# Shaping a nanobody against SecC

The starting design is a 112-residue nanobody that sits against a largely helical patch of the zinc chelation protein SecC from Brevibacillus laterosporus, possibly a single domain of it.

Target: MLHKYIDLDLTWDNENYITTAHNIVKNMQADYKPDTIAAAINLWHKYAHATHPVIRKAGIIEASIEYSIATIMDIPITQAALASKYNVSAGTISKRVQDMLDNDWFTEQTTS

Starting nanobody: EVQLVESGGGLVQAGGSLRLSCVASGITLPRRRLAWYRQPPGNERDWVATIYRDFTVMADSVKGRFTVSRDNAKNTLYLQMNSLEPEDTATYYCWDRDSKIWGQGTLVTVSS

Predicted starting complex, target first:
Amino acid sequence: MLHKYIDLDLTWDNENYITTAHNIVKNMQADYKPDTIAAAINLWHKYAHATHPVIRKAGIIEASIEYSIATIMDIPITQAALASKYNVSAGTISKRVQDMLDNDWFTEQTTS
Amino acid sequence: EVQLVESGGGLVQAGGSLRLSCVASGITLPRRRLAWYRQPPGNERDWVATIYRDFTVMADSVKGRFTVSRDNAKNTLYLQMNSLEPEDTATYYCWDRDSKIWGQGTLVTVSS
């Protein structure tokens, strides 16, 4: 179960990150396959561990993770639909998604 | 122009292992959304795995048995397949989301 995965298999720096991971499951379980939701949790865990974000408002991370994983996995979704679902602005989602997908927080390095 | 060339397919007994390679040209792998798909005989292509930077996602049917990796110096994507089952019999394709280019495929046959 994904809730056990979050609580038992992953290590989190902050209780708010754990709560956000459980919200991701809750918000995505009706519309996404379990492997997509697991990927969303893994993206959140990796991002949170690398960037240590401050969570100021519920829904921003959840919406941005859903959009980001859908983009990676080529699942059609719009930022406008997620803005409505999570009651946040599309602009806020766009900015966070850019940070998650296009910033250099990823740890990969080019081998020479 | 983007070109993807798969290799490493063959005949293997159930329980065995194979490693598939996808050599890319015309792109640099770290920032591409690359995927493995497979097409069982007489069926549609099924998603197997996606890699984006150092983030990977596996389909539930192969999780724990297959892993995906990349060698940036060789511009090569790998699919390590362990504990192979007859249901894994398929032509395996490498795919680049941004260019929408497919490789030619490499056939894997798993005998019981």
């Amino acid at each position: 179960m994904l809730h056990k995965y979050i609580d038992l298999d992953l290590t989190w720096d902050n209780e708010n990150y754990i709560t956000t991971a459980h919200n991701i499951v809750k918000n995505m379980q009706a519309d996404y396959k379990p492997d997509t939701i697991a990927a969303a949790i893994n993206l959140w865990h990796k991002y949170a561990h690398a960037t240590h974000p401050v969570i100021r408002k519920a829904g921003i991370i959840e919406a941005s993770i859903e959009y980001s994983i859908a983009t990676i996995m080529d699942i059609p979704i719009t930022q406008a639909a997620l803005a409505s679902k999570y009651n946040v602005s599309a602009g806020t989602i766009s900015k966070r998604v850019q940070d998650m997908l296009d910033n250099d927080w990823f740890t990969e390095q080019t081998t020479s | 122009e983007v070109q993807l060339v798969e290799s490493g397919g063959g005949l293997v007994q159930a329980g065995g292992s194979l490693r598939l390679s996808c050599v890319a040209s015309g792109i640099t792998l770290p920032r591409r959304r690359l995927a493995w798909y497979r097409q069982p005989p007489g069926n549609e292509r099924d998603w197997v795995a996606t890699i984006y930077r150092d983030f990977t996602v596996m389909a539930d049917s192969v999780k724990g048995r297959f892993t995906v990796s990349r060698d940036n110096a060789k511009n090569t994507l790998y699919l390590q397949m362990n504990s192979l089952e007859p249901e894994d019999t398929a032509t395996y394709y490498c795919w680049d989301r941004d260019s929408k280019i497919w490789g030619q495929g490499t056939l894997v046959t798993v005998s019981s």

Residues are numbered sequentially along each chain, without an antibody numbering scheme. The binder's CDR2 supplies most contacts, its Tyr52 and Phe55 lying against hydrophobic side chains while its Asp54 pairs with target Lys46. Binder Arg31 and Arg53 reach target Asp104, and binder Arg97 reaches target Asp74.

All structures and outcomes here come from comparing computer predictions, and none is measured. Each mutant is built on and judged against the template, the best design so far. Substitutions are always in the binder.

## 1. Asp54Arg

Suppose someone swaps in Asp54Arg. Is that a predicted upgrade for binding? No, a large downgrade. This CDR2 aspartate forms a salt bridge with target Lys46 and a hydrogen bond to the backbone of target Thr107. With arginine, the model finds no reliable binding position, plausibly because two positive charges now face each other.

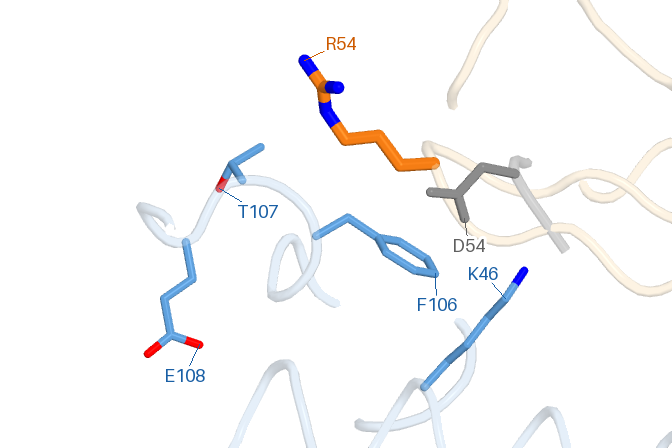
Asp54Arg near target Lys46, Phe106 and Thr107, with the old side chain gray, the new one orange and target residues blue. The close-ups each come from a single predicted structure, whose polar contacts are dashed; the text follows the consensus of the predictions, so the two can differ.

## 2. Asp54Glu + Phe55Asn

Is the interaction likely to be reinforced by Asp54Glu + Phe55Asn? No, it is predicted to be badly undermined, and the placement becomes uncertain. Glutamate keeps the charge but reaches farther. Asparagine puts a small polar group where the ring meets target Ala39, Asn42, Leu43, Ile69 and Ile72. Either could be responsible.

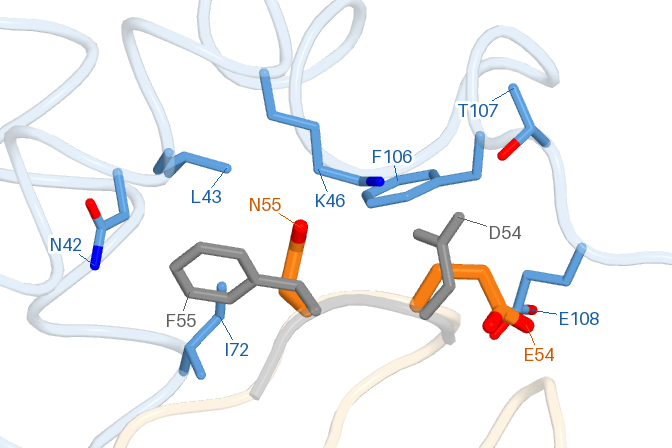
Asp54Glu + Phe55Asn laid onto the template's pose, near target Leu43, Lys46, Ile72 and Thr107.

## 3. Arg53Met + Asp54Gln

Would Arg53Met + Asp54Gln make a stronger or weaker binder? Much weaker, by prediction, with no dependable docking. Both CDR2 positions become neutral, so the salt bridges to target Asp104 and Lys46 cannot form. Methionine also cannot replace arginine's hydrogen bond to the target's Asn103 backbone.

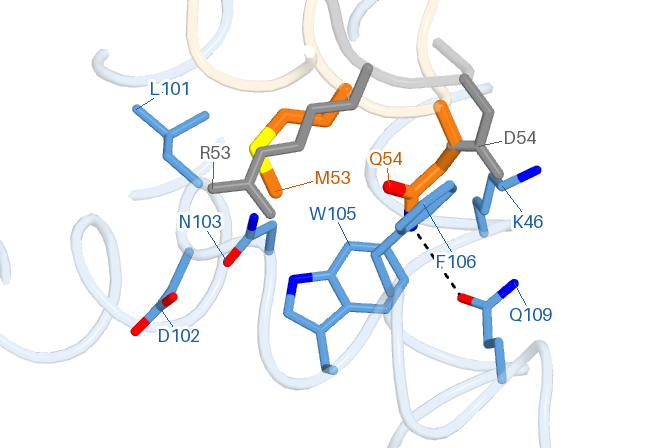
Arg53Met + Asp54Gln near target Lys46, Asn103 and Phe106.

## 4. Arg33Lys

Does Arg33Lys upgrade predicted binding? No, it is a steep downgrade, and the model cannot place the nanobody with confidence. This CDR1 arginine only grazes target Thr71 and Ile72, and lysine keeps its charge, so the contacts do not explain the result.

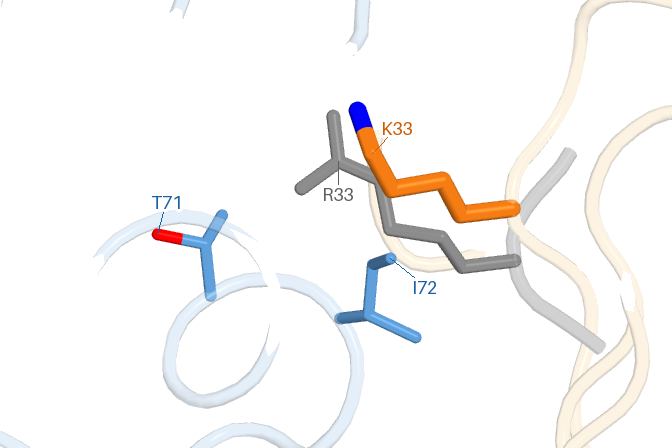
Arg33Lys near target Thr71 and Ile72.

## 5. Arg31Lys + Asp54Pro

Should Arg31Lys + Asp54Pro reinforce the interaction? No, the prediction has it severely undermined, without a credible arrangement. Lysine in CDR1 could in principle still pair with target Asp104. Proline cannot pair with target Lys46 and may distort CDR2, though its effect is not isolated.

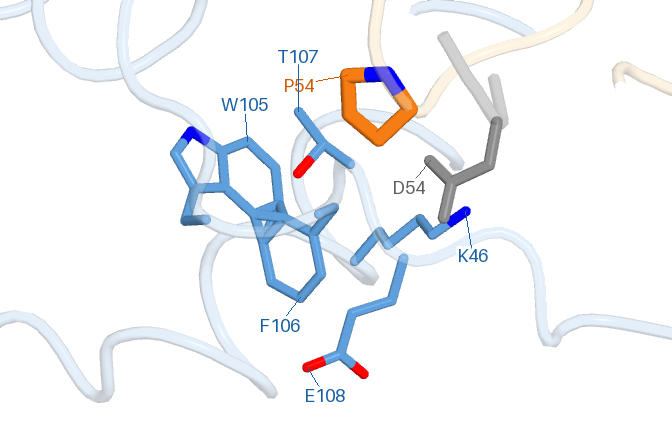
Asp54Pro near target Lys46, Phe106 and Thr107.

## 6. Val57Pro

With Val57Pro, is the modelled binder stronger or weaker? Stronger, and this mutant becomes the template. The CDR2 valine touches target Ala39 and Met73, whereas proline keeps only Ala39. Elsewhere, binder Asp60 stops resting against target Asp35, while binder Trp95 gains contact with target Asp74 and binder Lys100 forms a salt bridge to it. Proline restricts the backbone, so it may help by settling the loop in a better orientation.

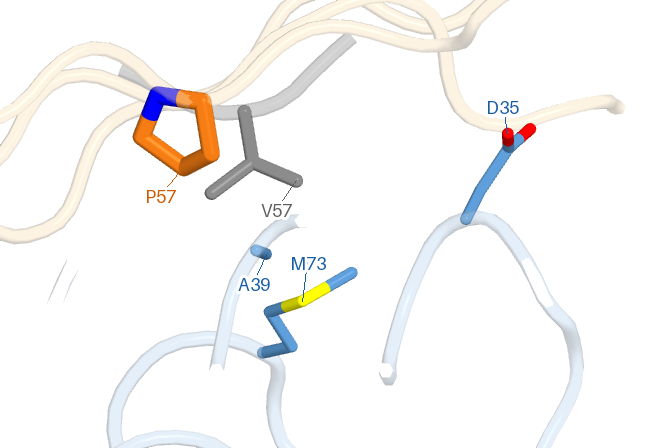
Val57Pro near target Asp35, Ala39 and Met73.

## 7. Thr50Ile

Suppose Thr50Ile goes in. Is an upgrade expected? No, a downgrade. The CDR2 threonine just brushes target Ile72, and isoleucine presses against both Ile72 and Met73. That seems a good hydrophobic match, but binder Asp60 returns against the like-charged target Asp35, and binder Arg97 loses its packing on target Asp74. The added bulk may tilt the nanobody.

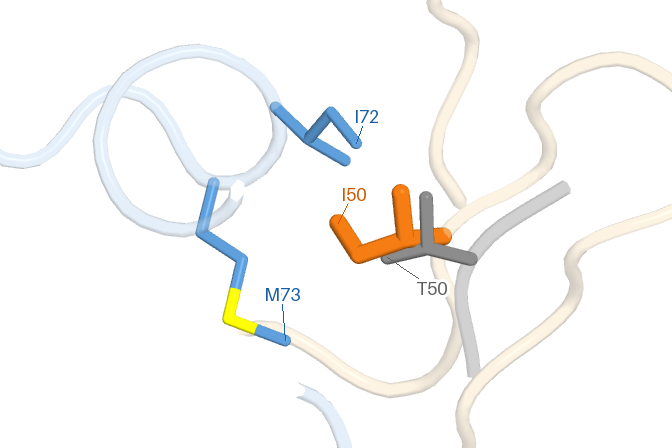
Thr50Ile near target Ile72 and Met73.

## 8. Asp54Phe + Phe55Leu

Is Asp54Phe + Phe55Leu likely to reinforce the interface? No, predicted binding falls sharply and no trustworthy complex emerges. In this template, the aspartate bonds with target Lys46 and with both the side chain and backbone of target Thr107, which phenylalanine cannot do. Leucine also offers less surface than the ring it replaces beside target Leu43, Ile69 and Ile72.

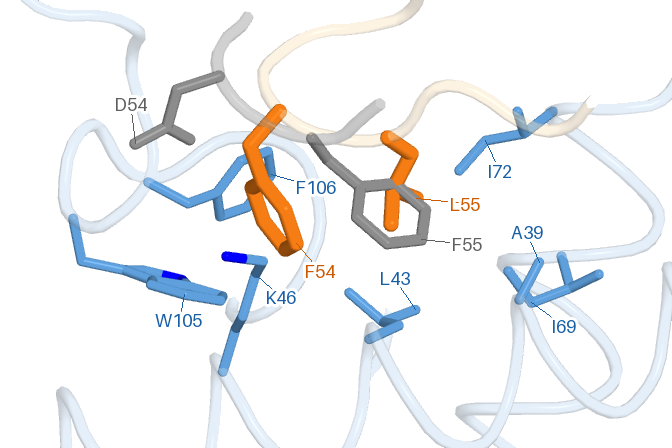
Asp54Phe + Phe55Leu near target Leu43, Lys46, Ile69 and Ile72.

## 9. Tyr52Lys + Phe55Leu

Would you call Tyr52Lys + Phe55Leu stronger or weaker? The model says far weaker, and leaves its position unresolved. The tyrosine lies against target Ile72, Leu101 and Phe106 and hydrogen bonds to the Leu101 backbone. Lysine brings a charge to that oily surface, and losing both rings probably strips away much of the packing.

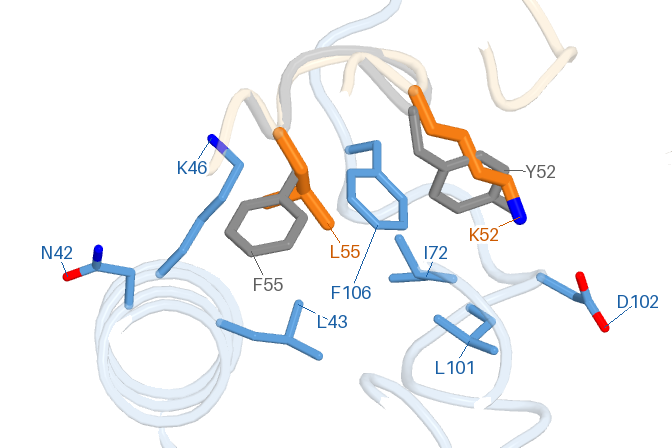
Tyr52Lys + Phe55Leu laid onto the template's pose, near target Leu43, Ile72, Leu101 and Phe106.

## 10. Arg33Lys + Arg97Gly

Is Arg33Lys + Arg97Gly a predicted upgrade? Yes, a large one, and both substitutions enter the template. Lysine rests on target Thr71 and Ile72, as arginine does in the preceding template. Glycine in CDR3 gives up a salt bridge to target Asp74, a hydrogen bond to the target's Thr71 backbone and packing on both.

These losses do not explain the gain, although removing one of two arginines near target Thr71 might relieve crowding. Arg33Lys alone fares badly in mutant 4, but on a different template, so neither substitution can take sole credit.

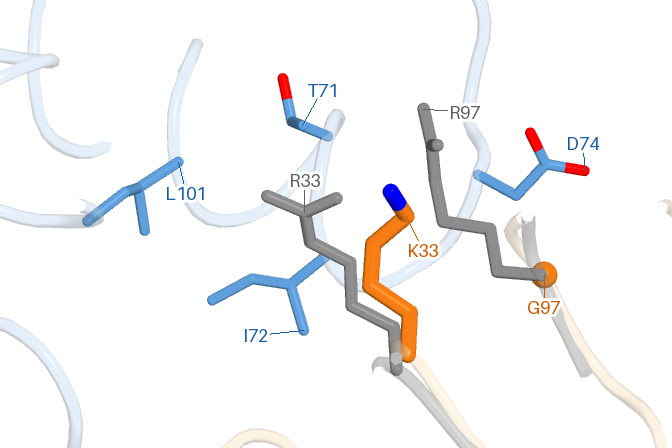
Arg33Lys + Arg97Gly near target Thr71, Ile72 and Asp74.

## 11. Arg53Gln + Ala59Lys

Will Arg53Gln + Ala59Lys reinforce the modelled interaction? No, it is undermined. Glutamine keeps contact with target Phe106 and hydrogen bonds to target Asn103 itself, where arginine bonds to its backbone. Lysine, like alanine, only skims target Asp35, and binder Thr50 gains contact with target Ile72. The contacts offer no clear cause, though losing a positive charge beside an acidic target loop may matter.

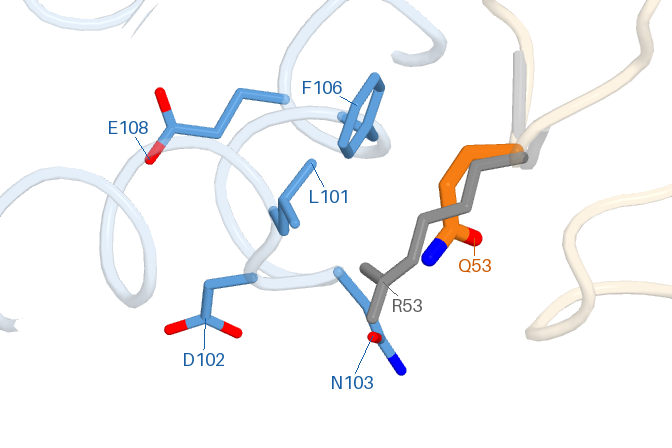
Arg53Gln near target Asn103, Phe106 and Glu108.

## 12. Trp95Lys + Lys100Arg

Does Trp95Lys + Lys100Arg give a stronger or weaker binder? Stronger, as computed, and the pair joins the template. At position 95, tryptophan's packing on target Asp74 becomes a salt bridge. At position 100, arginine keeps the existing salt bridge and adds packing. Two positive CDR3 side chains plausibly suit this carboxylate better than one, but their shares are unknown.

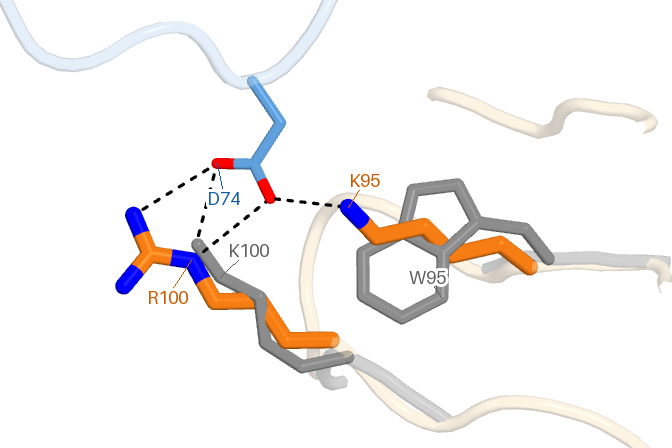
Trp95Lys + Lys100Arg near target Asp74.

## 13. Tyr52Val + Phe55Trp

Suppose the mutant carries Tyr52Val + Phe55Trp. Is that an upgrade? No, a major predicted downgrade, with no convincing fit. Valine lacks tyrosine's reach and its hydroxyl for bonding to the target's Leu101 backbone. Tryptophan stays aromatic but may be too large for the space by target Leu43, Ile69 and Ile72.

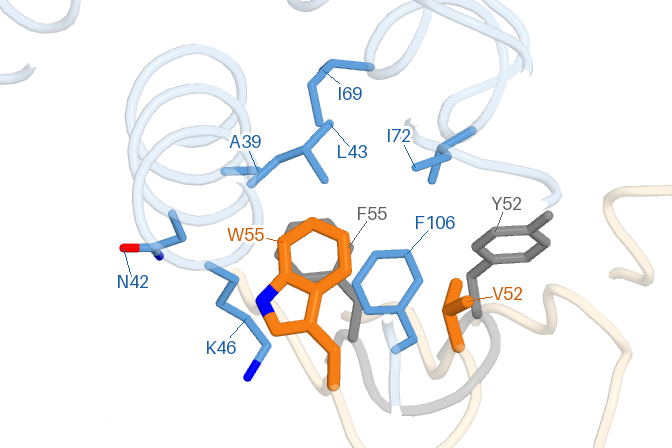
Tyr52Val + Phe55Trp near target Leu43, Ile69, Ile72 and Phe106.

## 14. Tyr52Asn + Gly97Glu

Is the interaction likely to be reinforced by Tyr52Asn + Gly97Glu? No, it is predicted to suffer heavily, and the docking becomes unreliable. Asparagine probably cannot cover target Ile72, Leu101 and Phe106. Glutamate may also be repelled by target Asp74, which the glycine only just reaches.

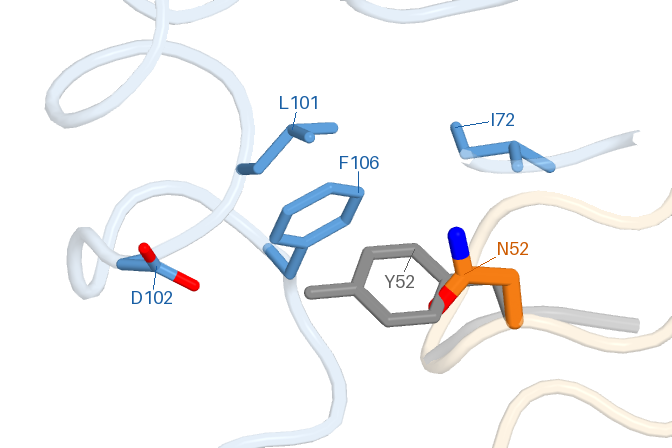
Tyr52Asn laid onto the template's pose, near target Ile72, Leu101 and Phe106.

## 15. Lys33Arg + Tyr52His

If Lys33Arg + Tyr52His is made, is predicted binding stronger or weaker? Much weaker. Position 33 still contacts target Thr71 and Ile72. Histidine keeps the bond to the target's Leu101 backbone and contact with Phe106, but no longer packs against Ile72 or Leu101, which suggests the hydrogen bond alone is insufficient.

Elsewhere, binder Arg100 loses target Asp74, and binder Asp54 loses one bond to target Thr107. Binder Thr50 meets target Ile72, and binder Asp60 crowds target Asp35. Either substitution could drive this shift.

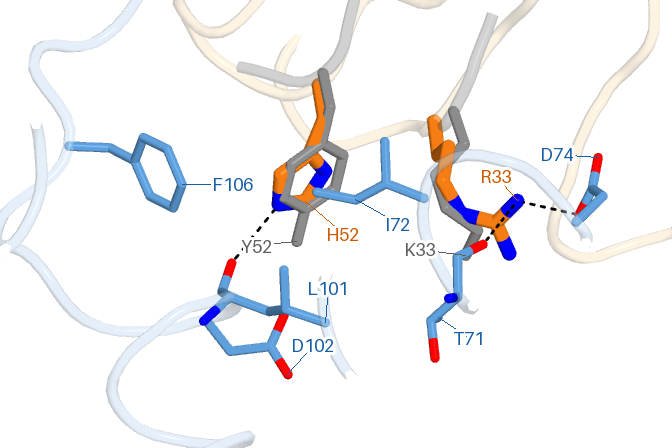
Lys33Arg + Tyr52His near target Thr71, Ile72, Leu101 and Phe106.

## 16. Phe55Ile

Would Phe55Ile be an upgrade for predicted binding? No, a severe downgrade that leaves no well-defined complex. The phenylalanine spans target Asn42, Leu43, Lys46, Ile69 and Ile72. Isoleucine is also hydrophobic, but shorter and branched, so this site appears to need the ring's shape as well as its oiliness.

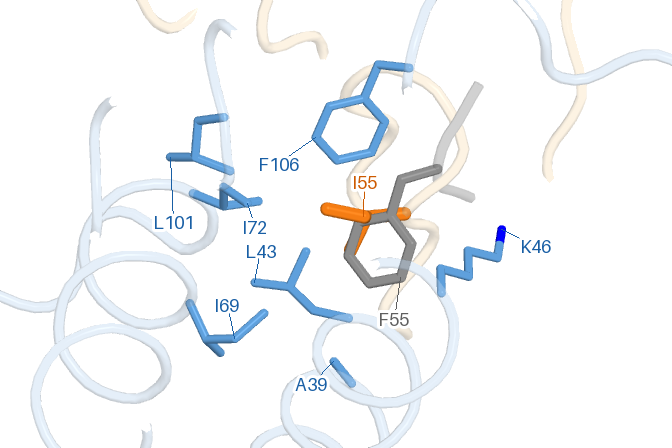
Phe55Ile near target Leu43, Lys46, Ile69 and Ile72.

## The final design and what the target wants

The best design is mutant 12, carrying Arg33Lys + Val57Pro + Trp95Lys + Arg97Gly + Lys100Arg. Its interface is confidently modelled, and it is predicted to bind far better than the starting design.

Final nanobody: EVQLVESGGGLVQAGGSLRLSCVASGITLPRRKLAWYRQPPGNERDWVATIYRDFTPMADSVKGRFTVSRDNAKNTLYLQMNSLEPEDTATYYCKDGDSRIWGQGTLVTVSS

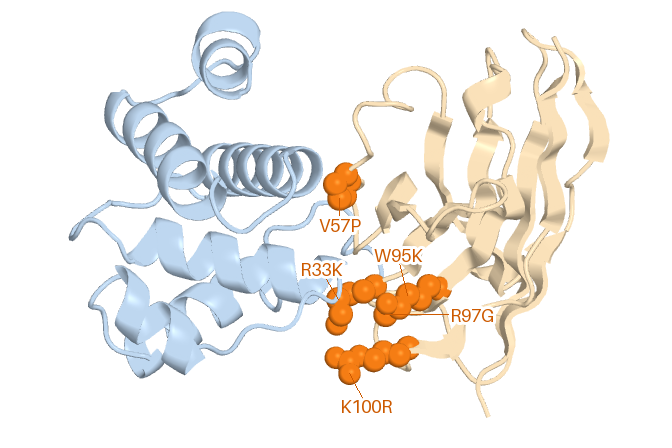
The final complex, with the target pale blue, the binder pale orange and side chains that differ from the start as orange spheres.

The predictions favor keeping the CDR2 core: Tyr52 against target Ile72, Leu101 and Phe106, Phe55 against target Leu43, Ile69 and Ile72, and a short, acidic Asp54 for target Lys46 and Thr107. Every mutant altering these three binder positions fares far worse, although only Asp54Arg and Phe55Ile are tested alone.

Around that core, they favor positive side chains facing the target's acids: binder Lys95 and Arg100 at Asp74, and binder Arg53, joined by framework Arg70, at Glu108. They also favor proline at binder position 57, and binder Lys33 together with Gly97. They argue against isoleucine's extra bulk at binder position 50 and, more tentatively, against acidic binder side chains crowding target Asp35 or Asp74.